Engineer: The target is a nuclear transport factor 2 family protein from a Euryarchaeota archaeon.

Target sequence: MGSTGGSAPLRAEEVVRRFYDFLARGRLVDALNLFTTDARLRDASGRESAGIRAITSSLLTYRVPQDIAVEEMEPEDGEIRATIRSPGGRSVGRFSVARGRIKSLRMERA

Starting minibinder sequence: GITTYPNVTLQRMGPNVIVAYIPTDINPLGIPEVDVERVLARAKPSVRRVVARLRAEGFRPKVAVRMRDEDGEPFHLVVFRRPPAR

In silico complex, binder last:
């Protein structure tokens, strides 16, 4: 049973930080690789994308605001709530992370 | 909208953005970005006809990835964009 890589999964906060860092740098494929294959994404308009195919289509067609930055991260009921500043204002991302991967992300306007 | 053609499915993401899903036999690790022009040049004739129609409507391929769906079936995902009308 010892063929796994041997390093611990990334902590939830680190996964969230990497996600937004990849978005800020335009590294959308790297951001996509943080999701599980059966993850769910709800964007700020309330549209849901279920599964990695739908999430990929959503993220690759998404217009990422310039100069986004994580202002805060707070654990909340087993999730991570991240507050994000961008030129268009503030928004919130709520992440459920398991074993170093994003299982769900819900985006909300602040 | 989703529209299914032989060997390609199109999903309209907006008036000027379409995603094409093209089955492939190439099995990726993760979701690598791939050369979009090579993907389209090697596509089956049925796919090339759909792409030609998109190009006639002003759409151009911008990025492609290779990935697996939830059932493990590999495909290319290609984003097409066109300039907005004035």
């Amino acid at each position: 049973m010892g063929s796994t890589g041997g390093s611990a999964p990334l902590r939830a906060e680190e996964v969230v930080r990497r996600f937004y860092d990849f978005l800020a740098r335009g590294r959308l494929v790297d951001a996509l690789n943080l999701f599980t294959t059966d993850a769910r994404l709800r964007d700020a308009s309330g549209r849901e994308s279920a599964g990695i195919r739908a999430i990929t289509s959503s993220l690759l067609t998404y217009r990422v605001p310039q100069d986004i930055a994580v202002e805060e991260m707070e654990p909340e009921d087993g999730e991570i709530r991240a507050t994000i500043r961008s030129p268009g204002g503030r928004s919130v991302g709520r992440f459920s992370v398991a074993r170093g991967r994003i299982k769900s992300l819900r985006m909300e306007r602040a | 909208g989703i529209t299914t053609y032989p060997n390609v499915t199109l999903q309209r993401m907006g008036p000027n953005v379409i995603v094409a899903y093209i089955p492939t036999d190439i099995n990726p690790l993760g979701i690598p970005e791939v050369d979009v022009e090579r993907v389209l040049a090697r596509a089956k004739p049925s796919v090339r006809r759909v792409v030609a129609r998109l190009r006639a409507e002003g759409f151009r391929p911008k990025v492609a990835v290779r990935m697996r769906d939830e059932d493990g079936e590999p495909f290319h995902l290609v984003v097409f964009r066109r300039p907005p009308a004035r």

Analyst: All structures and binding effects here are computed, and would take experiments to confirm.

Engineer: The first round is Q11E, on the binder's second strand. What happens?

Analyst: Q11 only grazes target S57. The replacement is favored by the calculation and enters the working design. E11 forms a salt bridge with target R53, so charge pairing probably helps.

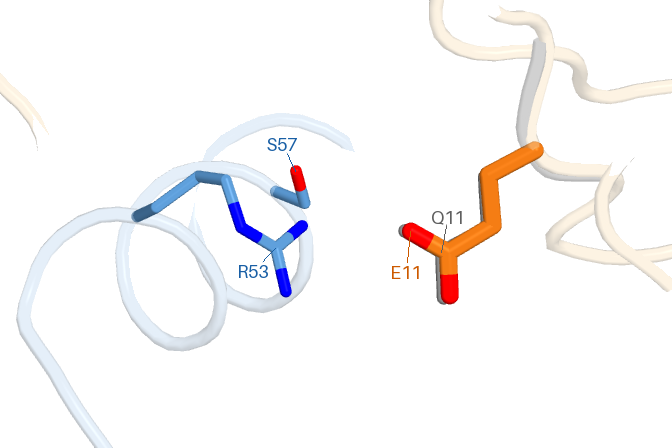
Q11E beside target R53 and S57, with the old side chain gray, the new one orange and target residues blue. Throughout, dashed lines are the polar contacts of just the one model drawn; the text counts only contacts that most of the models share.

Engineer: And M13L, along the same strand?

Analyst: M13 rests against target S57 and T61. Predicted affinity falls sharply, so methionine stays. Leucine reaches both residues too, leaving the loss unexplained by contacts, though its branched shape may fit less well.

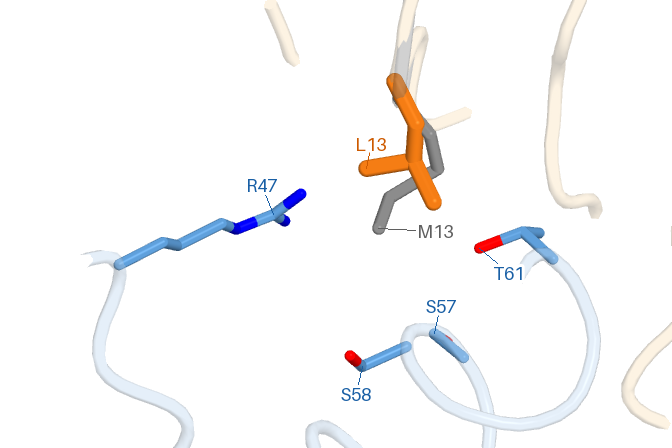
M13L with target R47, S57, S58 and T61.

Engineer: What about Y21K, on the third strand?

Analyst: Y21 lies against target R53 and hydrogen-bonds to it and S57. Lysine is strongly disfavored by the calculation. It still touches R53, but both bonds vanish and the pose shifts, costing contacts with target T61 and N33. A positive charge beside arginine plausibly adds to the loss of the ring.

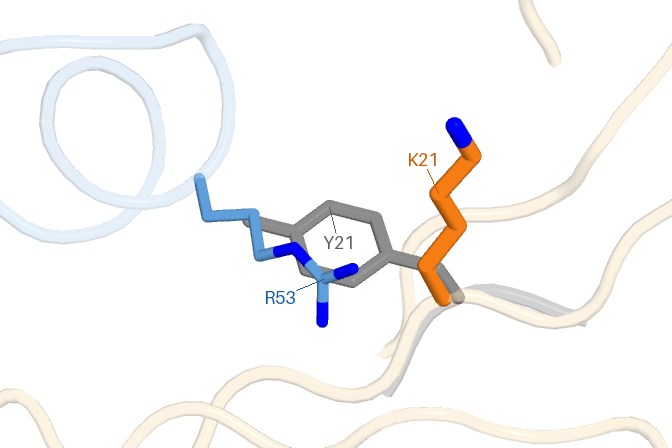
Y21K near target R53, with the old binder laid onto the new pose.

Engineer: How does V17A fare on that strand?

Analyst: V17 leans on target T61. Alanine is predicted to be beneficial and is carried forward. It hardly reaches T61, and binder V79 loses that contact, but binder M13 gains contact and a backbone hydrogen bond with target Y62, while binder V63 meets target L60. The smaller side chain may let its neighbors settle closer.

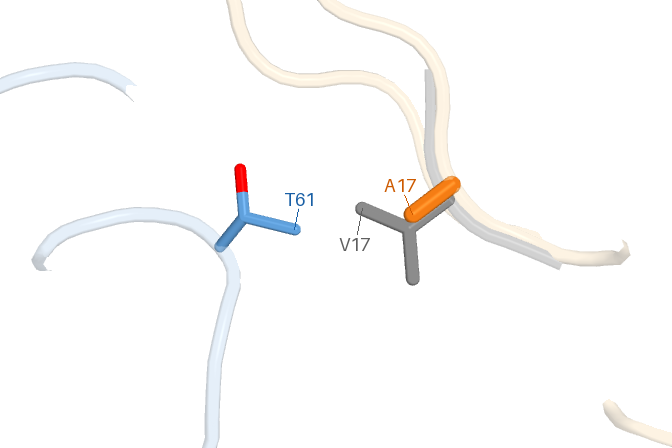
V17A next to target T61.

Engineer: What does M13F do?

Analyst: M13 now touches target S57, T61 and Y62. Phenylalanine scores below the working design. It keeps S57 and T61 and reaches target R47, but loses Y62, including the backbone bond. Together with leucine, this suggests the site suits a flexible, unbranched chain.

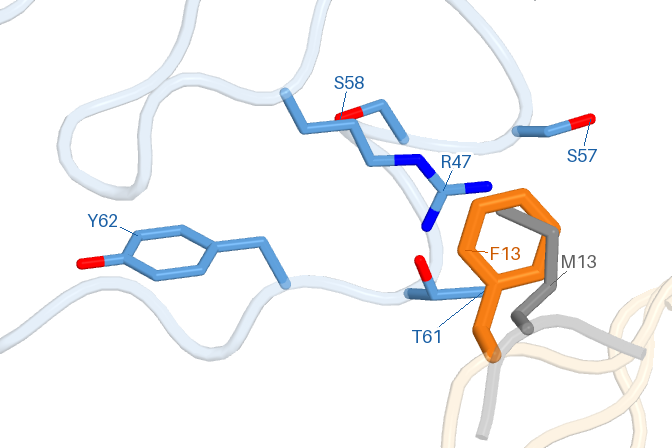
M13F among target R47, S57, S58, T61 and Y62.

Engineer: And M67F, on the fourth strand?

Analyst: M67 nestles against I52, R53 and T56 on a target helix. The replacement is predicted to be very damaging. Phenylalanine retains only R53, probably because a rigid ring cannot follow the surface as methionine does.

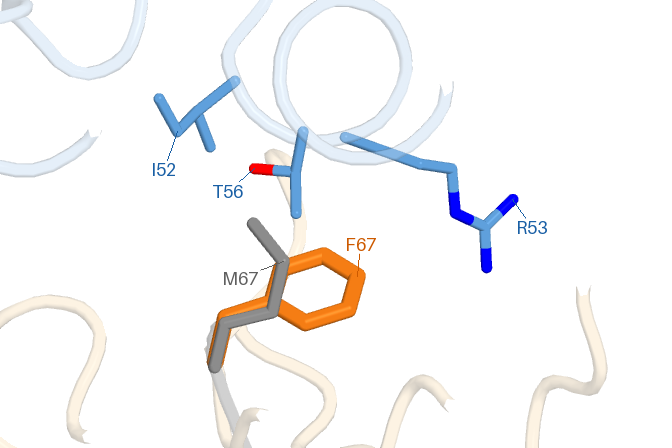
M67F with target I52, R53 and T56.

Engineer: What comes of R81Y, on the fifth strand?

Analyst: R81 hydrogen-bonds to the backbone of target T61. Tyrosine scores far below the working design. The complex cannot be placed reliably, so its contacts are unknown. Arginine's reach toward that backbone may be hard to replace.

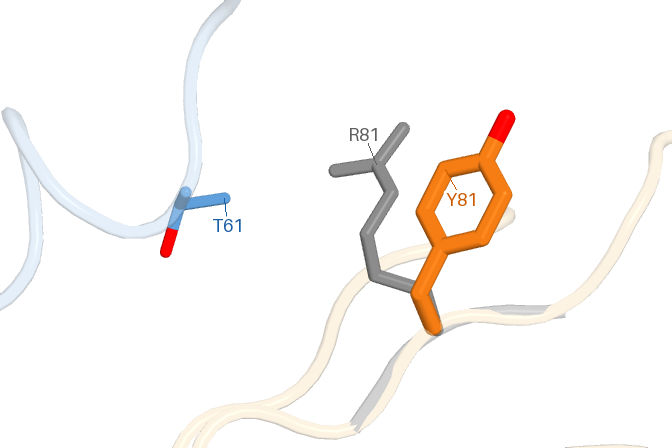
R81Y near target T61, with the variant laid onto the earlier design's pose.

Engineer: How about V65I, on the fourth strand?

Analyst: V65 sits against target L60. Predicted affinity falls steeply. Isoleucine keeps L60 and adds target T56, while binder V63 loses L60. The extra methyl group may crowd a snug spot, though the contacts hardly explain so large a drop.

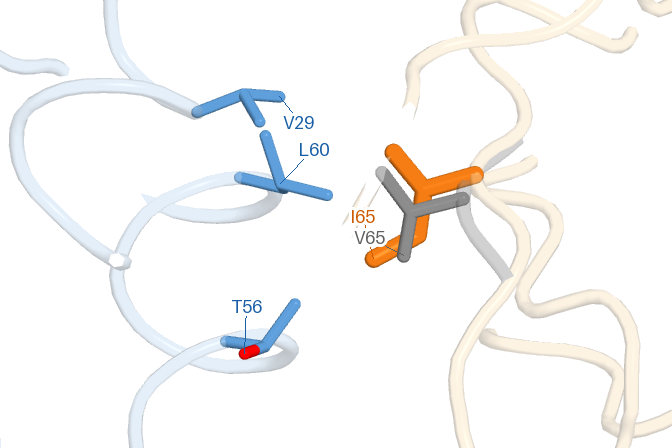
V65I with target V29, T56 and L60.

Engineer: What happens with I31Y, in a binder loop?

Analyst: I31 touches target I52, and its backbone hydrogen-bonds to target N33. Tyrosine is predicted to be highly deleterious. It keeps those interactions, adds contact with target L32 and N33, and bonds to target T37, yet binder V65 loses target L60. Accommodating the ring may disturb packing elsewhere.

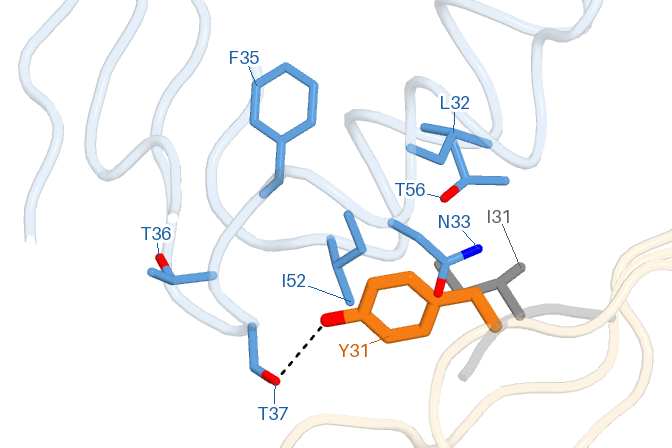
I31Y among target L32, N33, T37 and I52.

Engineer: And E11D, back on the second strand?

Analyst: In the current working design, E11 has no lasting target contact, despite its earlier salt bridge. Aspartate is predicted to be neutral, and E11 stays. D11 has no steady partner either, so any benefit here may come from charge more than from a precise pairing.

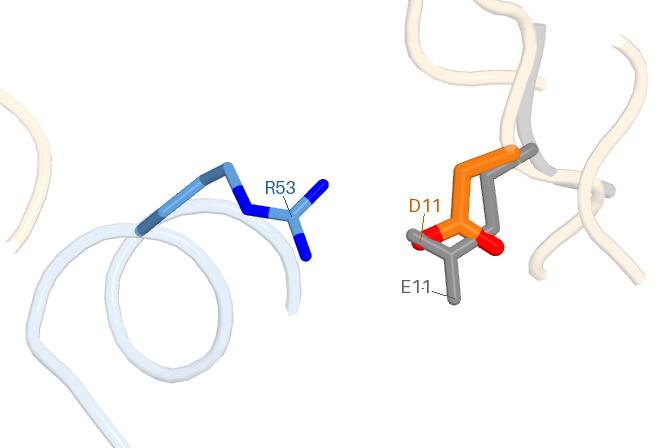
E11D near target R53.

Engineer: What does I31P give?

Analyst: I31 offers its backbone bond to target N33 and its side chain to target I52. Proline is heavily disfavored by the calculation. Both interactions disappear, although binder P32 picks up target V29. Proline lacks an amide hydrogen and restricts the backbone, which could explain the loss.

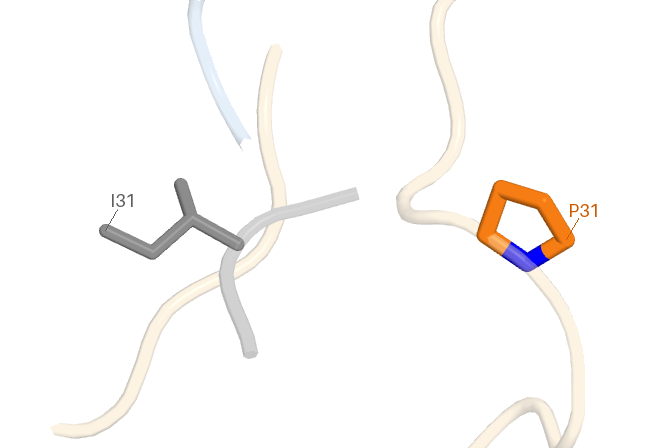
I31P, with the old binder laid onto the new pose and no target residue close enough to draw.

Engineer: How does F75Y do, on the fifth strand?

Analyst: F75 lies against target R53. Predicted affinity falls a long way. Tyrosine only brushes R53, perhaps because making room for its hydroxyl displaces the ring.

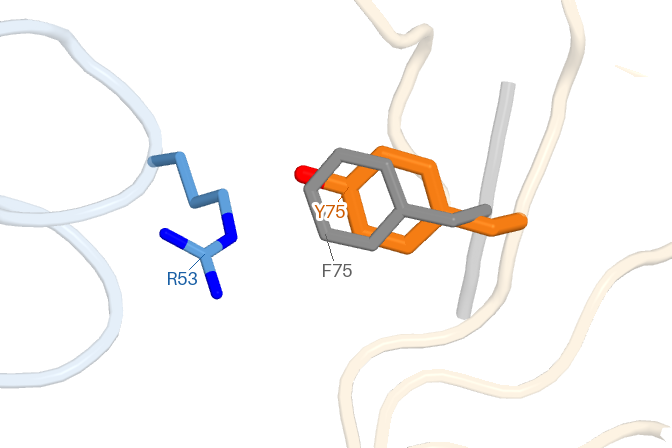
F75Y beside target R53.

Engineer: And nearby L77F?

Analyst: L77 contacts target T56 and S57. The variant scores far below the working design. Phenylalanine keeps both and adds target L60, but the hydrogen bonds from binder M13 to target Y62 and binder Y21 to target S57 are lost. Its bulk probably unsettles the surrounding fit, despite new contacts elsewhere.

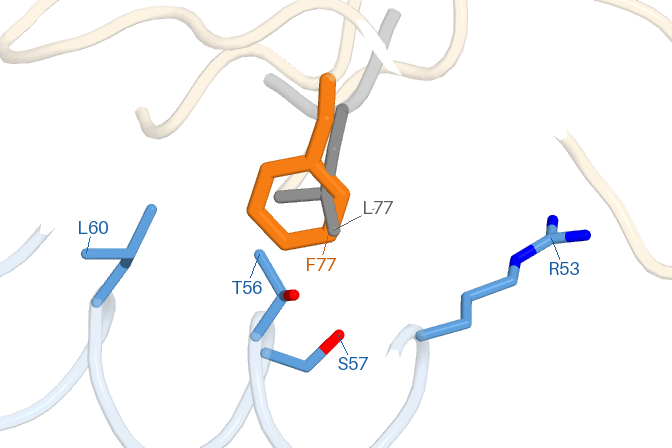
L77F with target R53, T56, S57 and L60.

Engineer: What about R68L, on the fourth strand?

Analyst: R68 just skims target I52. Leucine is predicted to be tolerated, with about the same result, and is not kept. It makes no persistent contact, suggesting this position contributes little to the interface.

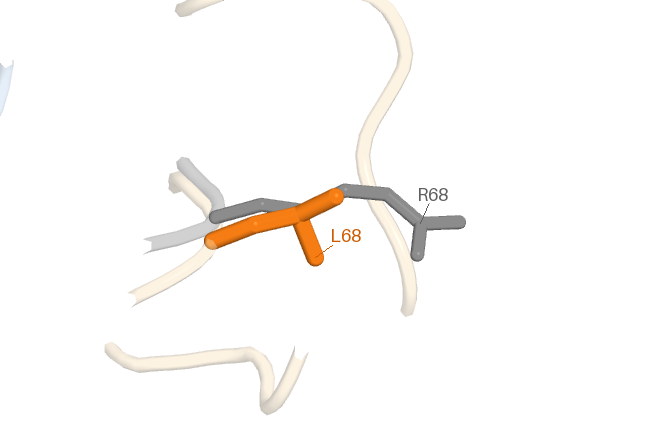
R68L, with no target residue close enough to draw.

Engineer: What follows from L77P?

Analyst: L77, again, rests on target T56 and S57. Proline is predicted to be severely damaging. No dependable binding arrangement emerges. Proline fits poorly within strands, so it may distort the binder's sheet as well as remove leucine's contacts.

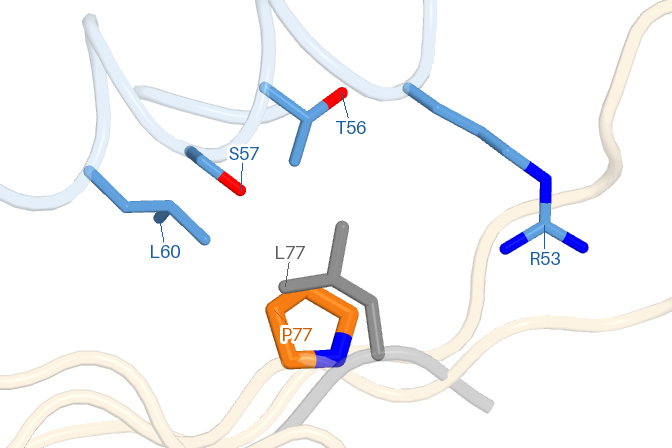
L77P with target R53, T56, S57 and L60.

Engineer: And I31R, in the loop?

Analyst: I31 still meets target I52 and bonds to target N33. Arginine is strongly disfavored by the calculation. It preserves both and bonds to the backbone of target L32 and F35, but sits near the positive charge of target R101. As with tyrosine, binder V65 loses target L60. Repulsion and bulk likely outweigh the added bonds.

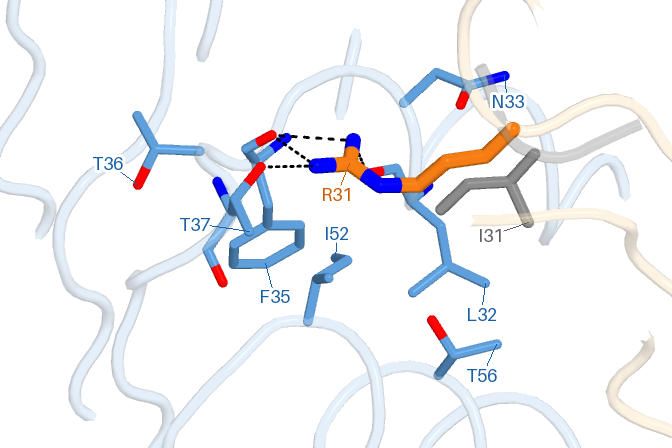
I31R among target L32, N33, F35 and I52.

Engineer: How does the neighboring P32E fare?

Analyst: Binder P32 makes no consistent target contact. Predicted affinity rises, and the replacement joins the working design. E32 only grazes target V29, but binder I31 gains target V29 and L32, and binder E70 gains target T37, while binder V63 loses target L60. Removing proline may let the loop seat better.

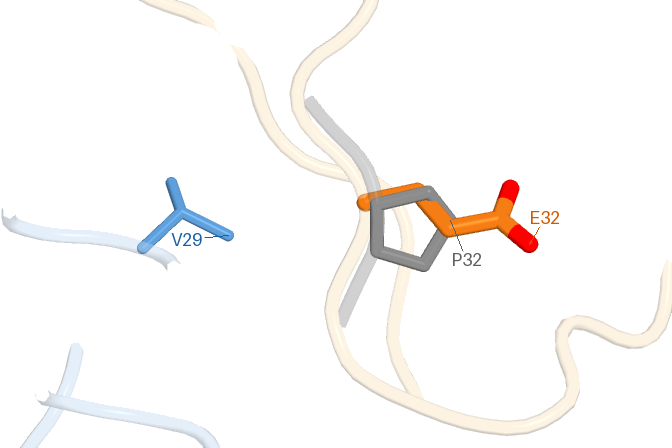
P32E near target V29.

Engineer: Which design comes out best overall?

Analyst: The one carrying Q11E, V17A and P32E. It scores far above the start, and its interface is predicted with confidence.

Final sequence: GITTYPNVTLERMGPNAIVAYIPTDINPLGIEEVDVERVLARAKPSVRRVVARLRAEGFRPKVAVRMRDEDGEPFHLVVFRRPPAR

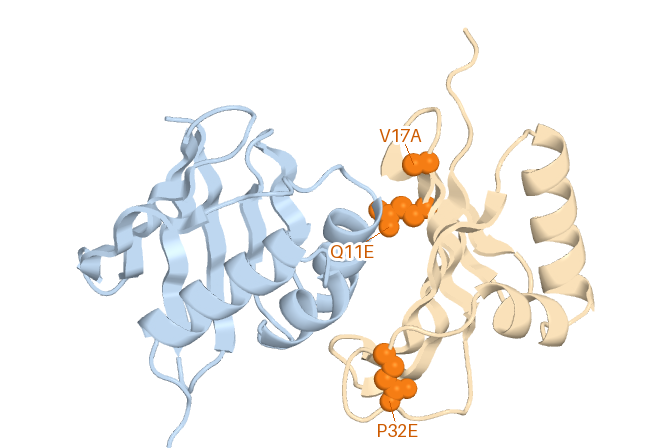
The final complex, with the target pale blue, the binder pale orange and the side chains changed by Q11E, V17A and P32E as orange spheres.

Engineer: So what does this target want from a binder?

Analyst: The predictions favor a closely fitted, mostly hydrophobic sheet against the target's helical stretch from I52 to T61. On the binder, that means flexible methionines at 13 and 67, modest aliphatic side chains at V65 and L77, and the rings of Y21 and F75 against target R53. Hydrogen bonds run from binder Y21 to target S57, from the backbone of binder M13 to target Y62, and from binder R81 to the backbone of target L60 and T61. Binder I31 holds the loop against target V29, L32, N33 and I52. Binder V79 and E70 also make contact, but are untested.

Around this core, the predictions favor an acidic residue at binder position 11, a small one at 17 and glutamate over proline at 32. They disfavor leucine at 13, extra bulk at 13, 31, 65, 67, 75 or 77, positive charge at 21 or 31, proline at 31 or 77, and tyrosine at 81. Added contacts at one core residue are a poor guide, since the predicted gains all come from the margins, with the core side chains left in place.